User: The target is the uncharacterized protein Mb0031 from Mycobacterium bovis: MVSGSDSRSEPSQLSDRDLVESVLRDLSEAADKWEALVTQAETVTYSVDLGDVRAVANSDGRLLELTLHPGVMTGYAHGELADRVNLAITALRDEVEAENRARYGGRLQ

The starting design is a nanobody: EVQLVESGGGLVQPGGSLTLSCAASGFTVSSYFMAWYRQAPGKKRELVAYITRSGGTDYMKSVKGRFTISRDNAKNSVYLQMNSLRAEDTAVYYCAAQNTRLGITYWGQGTLVTVSS

This is the structural model for those sequences.
């Protein structure tokens, strides 16, 4: 981003104006890229499917969907079901975090 | 084309160890959610262990502490180290790769592990 951009040394008037316009253009471009990235992140989803449990989340990590195979509610003891759900949620969280790190780390150029 | 090839299965005595390998082609294993499943005779296929793209791992309770999943990106392979094997670990073991964004799962053909005296 903008850092050492300093508007108040006074070389020629034209030189100062050109510098300011360049910085403003760079800031506008960065803002556009950030907004597009945020919009894309809000629409992207991830799923993990363990066979008996499937979980879906968005890039913010909000759980959107949890699907259980019809026989799971009657075929598992309650502790077994919880364990399977926790495995799926943990995997899904890791997958979302991995994607967020990759996207965020490559953006600011 | 995506392919997964398991190997390393065989006959082993109770208390013994085996290492299963899953060689991948057509994709990079570090870019997929990778898992091992097993299916014993007369039973449903069940998750054994997974490794996420970030390297996070977890295991079903009955194998936790005995089995270790790992990934070797240079060999494009995933492994399952199985220690302290028991008769109930006898099953066909399958490697699976899941594209978590598209929701698509690819399966290997399986490798048989028999634990018997």
């Amino acid at each position: 981003m903008v850092s050492g951009s300093d508007s108040r040394s006074e070389p020629s008037q034209l030189s100062d104006r050109d510098l300011v316009e360049s910085v403003l253009r760079d800031l506008s471009e960065a803002a556009d890229k950030w907004e597009a990235l945020v919009t894309q992140a809000e629409t992207v989803t991830y799923s993990v499917d363990l066979g008996d449990v499937r979980a879906v989340a968005n890039s913010d990590g909000r759980l959107l969907e949890l699907t259980l195979h019809p026989g799971v509610m009657t075929g598992y003891a309650h502790g077994e079901l919880a364990d399977r759900v926790n495995l799926a949620i943990t995997a899904l969280r890791d997958e979302v975090e991995a994607e967020n790190r990759a996207r965020y780390g490559g953006r600011l150029q | 084309e995506v392919q997964l090839v398991e190997s390393g299965g065989g006959l082993v005595q109770p208390g013994g160890s085996l290492t299963l390998s899953c060689a991948a082609s057509g994709f990079t294993v570090s870019s997929y959610f990778m898992a091992w499943y097993r299916q014993a005779p007369g039973k449903k296929r069940e998750l054994v262990a997974y490794i996420t793209r970030s390297g996070g791992t977890d295991y079903m309770k009955s194998v936790k502490g005995r089995f270790t999943i790992s990934r070797d990106n240079a060999k494009n392979s995933v492994y399952l180290q199985m220690n302290s094997l028991r008769a109930e670990d006898t099953a066909v073991y399958y490697c699976a790769a899941q594209n978590t964004r598209l929701g698509i799962t690819y399966w290997g053909q399986g490798t048989l592990v028999t634990v018997s005296s």

How does it sit on the target?

Advisor: All structures and binding outcomes here are computed, not measured. Numbering runs sequentially along each chain, with no antibody scheme.

The binder's CDR3 lies along a target strand, with T100 pairing backbone to backbone with target S47. CDR2 covers an acidic helix, where binder Y50 meets target L87 and A91, and binder R53 forms salt bridges with target E95 and E99. F33, in CDR1, reaches both strand and helix.

User: Binder D58, in CDR2, rests against target L87. What does D58E do?

Advisor: Predicted affinity is essentially unchanged, so the starting design remains the incumbent. E58 keeps the same charge and still touches only L87, so its extra length seems to add little in this setting.

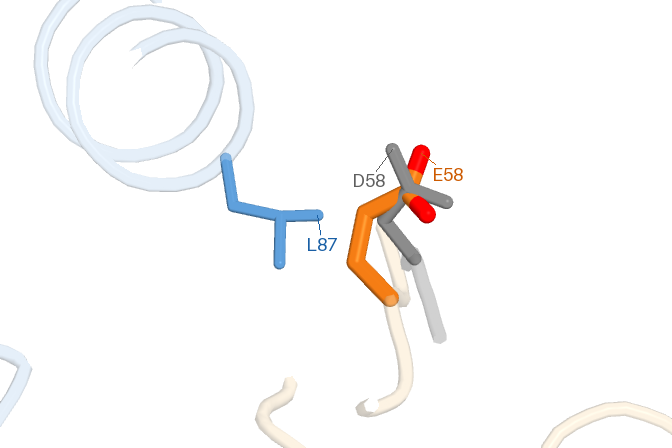
D58E beside target L87, with the old side chain gray, the new one orange and target residues blue. The close-ups each come from a single predicted structure, whose polar contacts are dashed; only those that persist from model to model count as bonds in the text.

User: Binder T52, also in CDR2, touches target D94. What about T52Y?

Advisor: Predicted affinity falls slightly. The tyrosine spreads over target L87, T90, A91 and D94, but binder Y50 loses its hydrogen bonds to the backbone of L87 and A91. The larger ring may gain its contacts at a neighbor's expense.

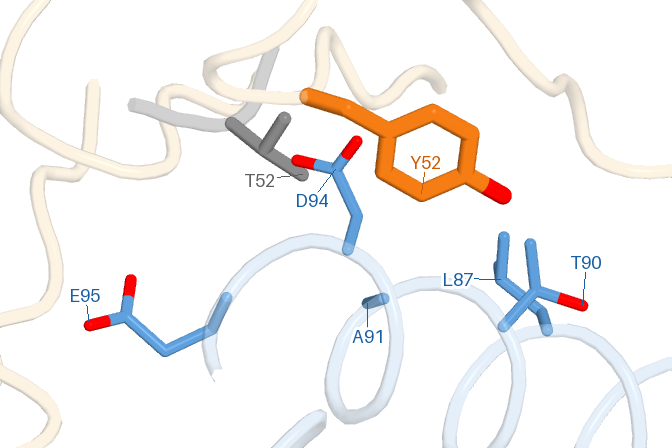
T52Y with target L87, T90, A91, D94 and E95.

User: Binder S54 only grazes D94, A98 and R101 of the target. How does S54T fare?

Advisor: It leaves predicted affinity about level and is not kept. T54 settles against target A98, while binder Y50 loses a hydrogen bond to the backbone of target L87. Small gains and losses may cancel.

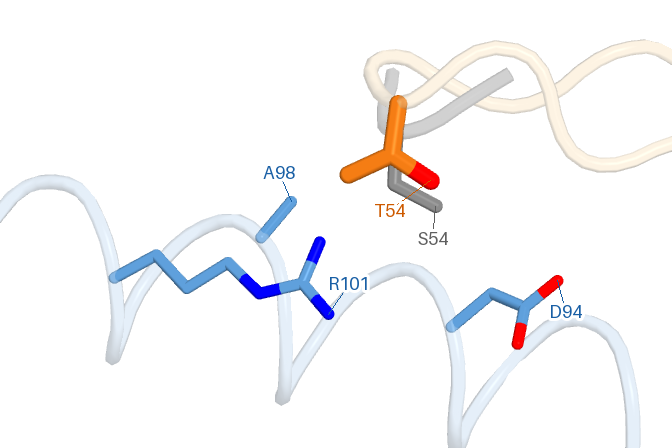
S54T with target D94, A98 and R101.

User: Besides pairing with target S47, binder T100 touches and hydrogen-bonds to target E95. What happens with T100E?

Advisor: This substitution is predicted to destabilize the complex greatly. No reliable pose emerges, so the new contacts are unknown. Plausibly, a longer, negatively charged side chain fits poorly where threonine's hydroxyl bonds to the acidic E95.

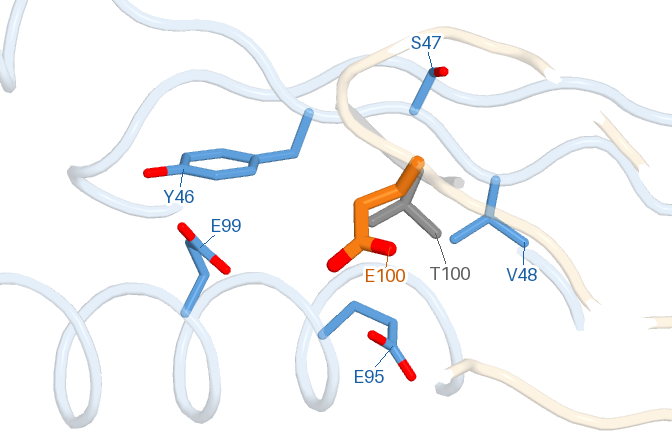
T100E with target Y46, S47, V48, E95 and E99.

User: Back at binder T52, next to target D94, what does T52L do?

Advisor: It is expected to reduce affinity. The variant cannot be placed on the target with confidence, but one possible reason is that leucine offers the charged D94 no polar partner.

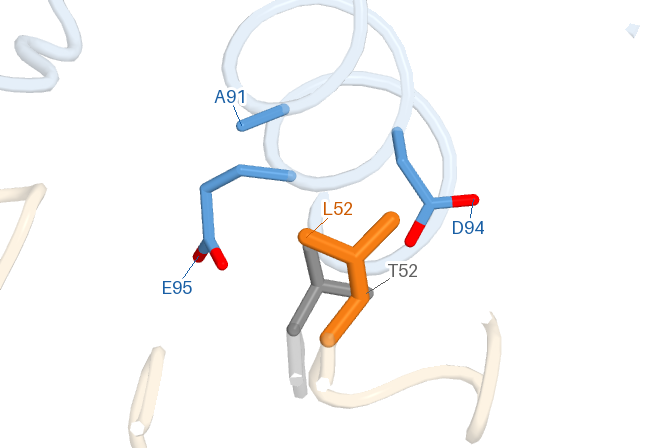
T52L with target A91, D94 and E95.

User: And T52R, at that same contact with target D94?

Advisor: Predicted affinity holds about steady, so T52 stays. R52 forms a salt bridge with D94 and touches target A91, but the hydrogen bonds from binder Y50 to target A91 and binder T100 to target E95 disappear. Taken together, the variants here suggest that bulk disturbs nearby contacts, and that a complementary charge only offsets the cost.

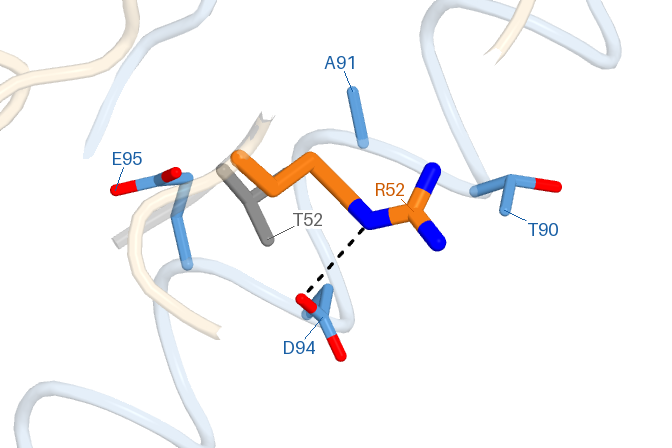
T52R with target T90, A91, D94 and E95.

User: Binder G56, in CDR2, hardly reaches target D94. What comes of G56R?

Advisor: Predicted affinity rises, and this variant becomes the incumbent. R56 lies against target T90 and D94, while binder T52 and S54 both gain hydrogen bonds to D94. Arginine probably suits this spot because it fills vacant space beside an acidic residue without displacing existing contacts.

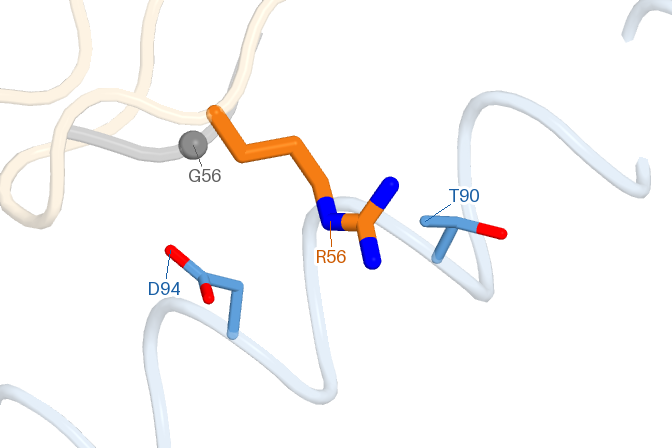
G56R with target T90 and D94.

User: Binder Q98, in CDR3, touches target V48 and D49 and hydrogen-bonds to the D49 backbone. What if Q98R is added?

Advisor: Predicted affinity falls relative to the incumbent, so Q98 stays. R98 still touches both residues, but hydrogen-bonds to target S47 in place of D49 and comes close to target R54. Binder T52 and S54 also lose their bonds to target D94. Repulsion between the arginines and the disturbed bonding may both contribute.

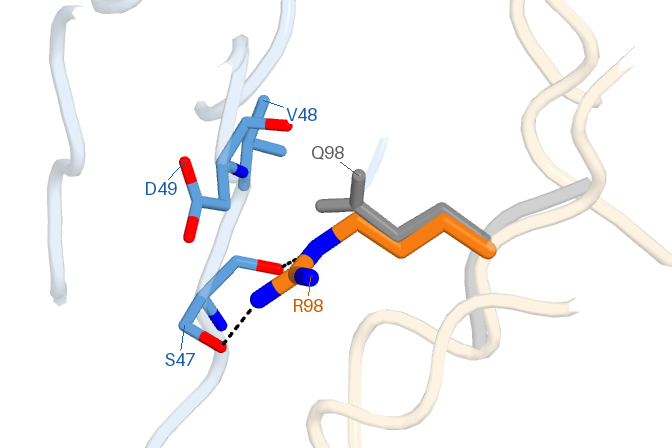
Q98R with target S47, V48 and D49.

User: With G56R present, binder D58 still rests on target L87. What does D58E do here?

Advisor: Now it is expected to enhance affinity, making G56R/D58E the incumbent. E58 keeps the L87 contact, and binder Y37, in the framework, gains a hydrogen bond to the backbone of target L50. The same substitution is neutral in the starting design, so its benefit appears to depend on R56, perhaps through a small shift in how the binder sits.

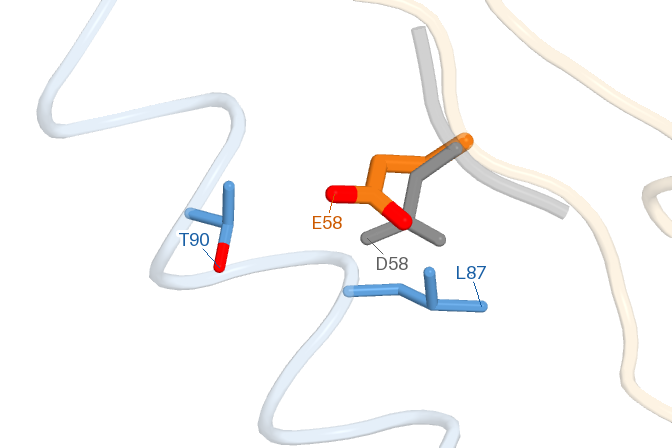
D58E with target L87 and T90.

User: Binder Y59 just brushes target L87. How about Y59L?

Advisor: There is little change in predicted affinity, and the incumbent stands. L59 makes no consistent target contact. Binder M60 picks up L87 as binder Y50 loses its packing there, so contacts seem to be redistributed without a net gain.

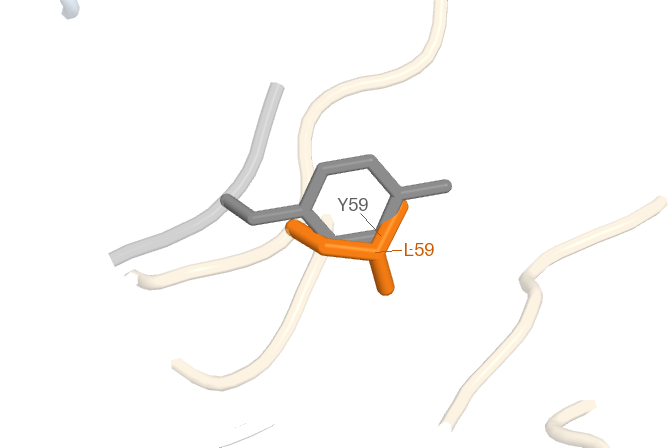
Y59L in the binder, with no target residue near enough to draw.

User: Binder Y32, in CDR1, has no lasting contact with the target. What does Y32I do?

Advisor: It is predicted to stabilize the complex, and Y32I/G56R/D58E becomes the incumbent. I32 makes no lasting contact either, and neighboring F33 stops touching target V48. The contacts do not explain this result; an effect on loop shape is only a guess.

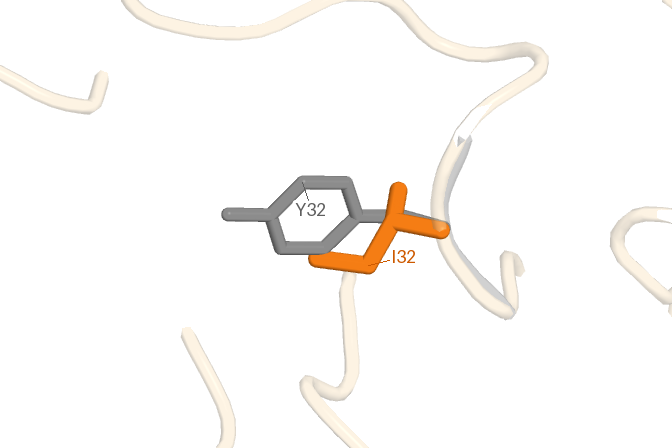
Y32I in the binder, with no target residue in drawing range.

User: Binder T100 still pairs with target S47 and hydrogen-bonds to target E95. What about T100Y?

Advisor: Predicted affinity falls sharply. Y100 keeps the backbone pairing and touches target Y46, S47, V48 and E95, but the hydrogen bond to E95 is gone, and binder F33 loses contact with target A91 and E95. Alongside T100E, this suggests that the site needs a small side chain with its hydroxyl close to the backbone.

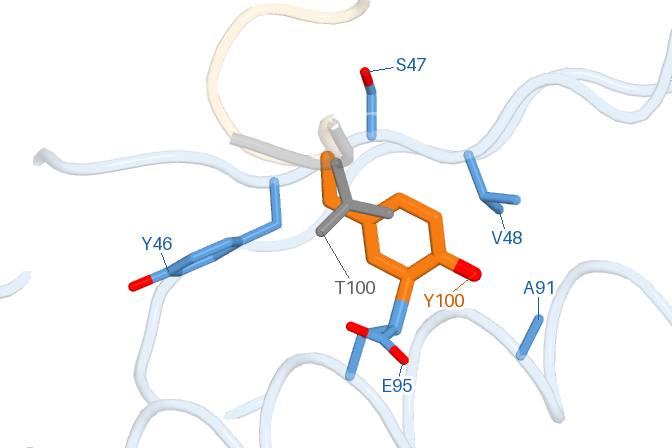
T100Y with target Y46, S47, V48, A91 and E95.

User: Binder F33 sits against target L50, A91 and E95. How does F33R fare?

Advisor: It is expected to reduce affinity greatly, so F33 stays. There is no trustworthy pose from which to read new contacts. Although arginine could in principle pair with E95, it probably cannot replace the ring on the nonpolar surface of L50 and A91.

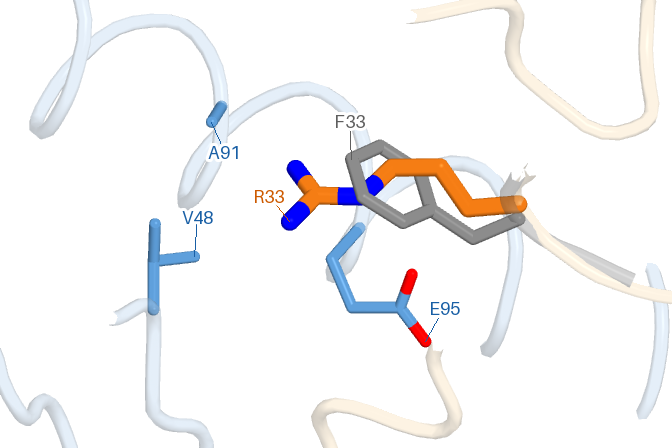
F33R with target V48, A91 and E95, with the old binder laid onto the new pose.

User: Binder S31, in CDR1, makes no consistent target contact. What happens with S31L?

Advisor: Predicted affinity stays much the same, and the substitution is not kept. L31 does not engage the target either, which probably explains the indifference. Elsewhere, binder R101 trades its contact with target V44 for a salt bridge with target E99.

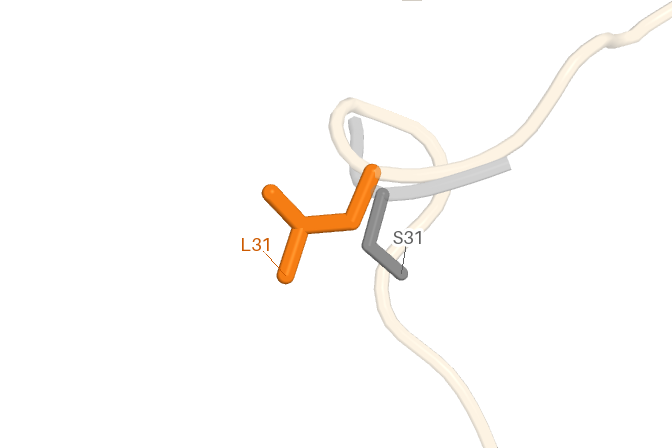
S31L in the binder, with no target residue close enough to show.

User: Which design is best overall?

Advisor: It is Y32I/G56R/D58E: EVQLVESGGGLVQPGGSLTLSCAASGFTVSSIFMAWYRQAPGKKRELVAYITRSGRTEYMKSVKGRFTISRDNAKNSVYLQMNSLRAEDTAVYYCAAQNTRLGITYWGQGTLVTVSS

Its predicted affinity is far above that of the starting design, though confidence in the modelled interface is moderate. In this complex, binder E58 touches target T90 as well as L87, and binder E46 forms a salt bridge with target R84.

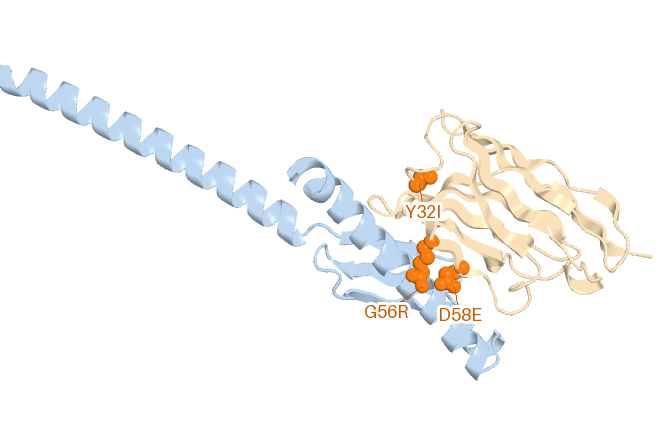
The whole final complex, with the target pale blue, the binder pale orange and the side chains of Y32I/G56R/D58E as orange spheres.

User: What does this target want from a binder?

Advisor: The predictions favor a binder that holds the target's strand and helix together. At the center, they favor a nonpolar ring at binder position 33 and a small hydroxyl-bearing residue at 100, with the neutral Q98 bonding to the strand's backbone. Binder Y50 and R53 also engage the helix, although no variant tests them.

Around target D94, the predictions favor small polar residues at binder positions 52 and 54, with arginine at 56. Glutamate at 58 is preferred once that arginine is present, and isoleucine at 32 is preferred for reasons the contacts do not reveal.

They argue against glutamate or tyrosine at binder position 100, leucine or, more mildly, tyrosine at 52, and arginine at 33 or 98. Even on this acidic target, added positive charge is favored only where it appears to have room and leaves the existing contacts intact.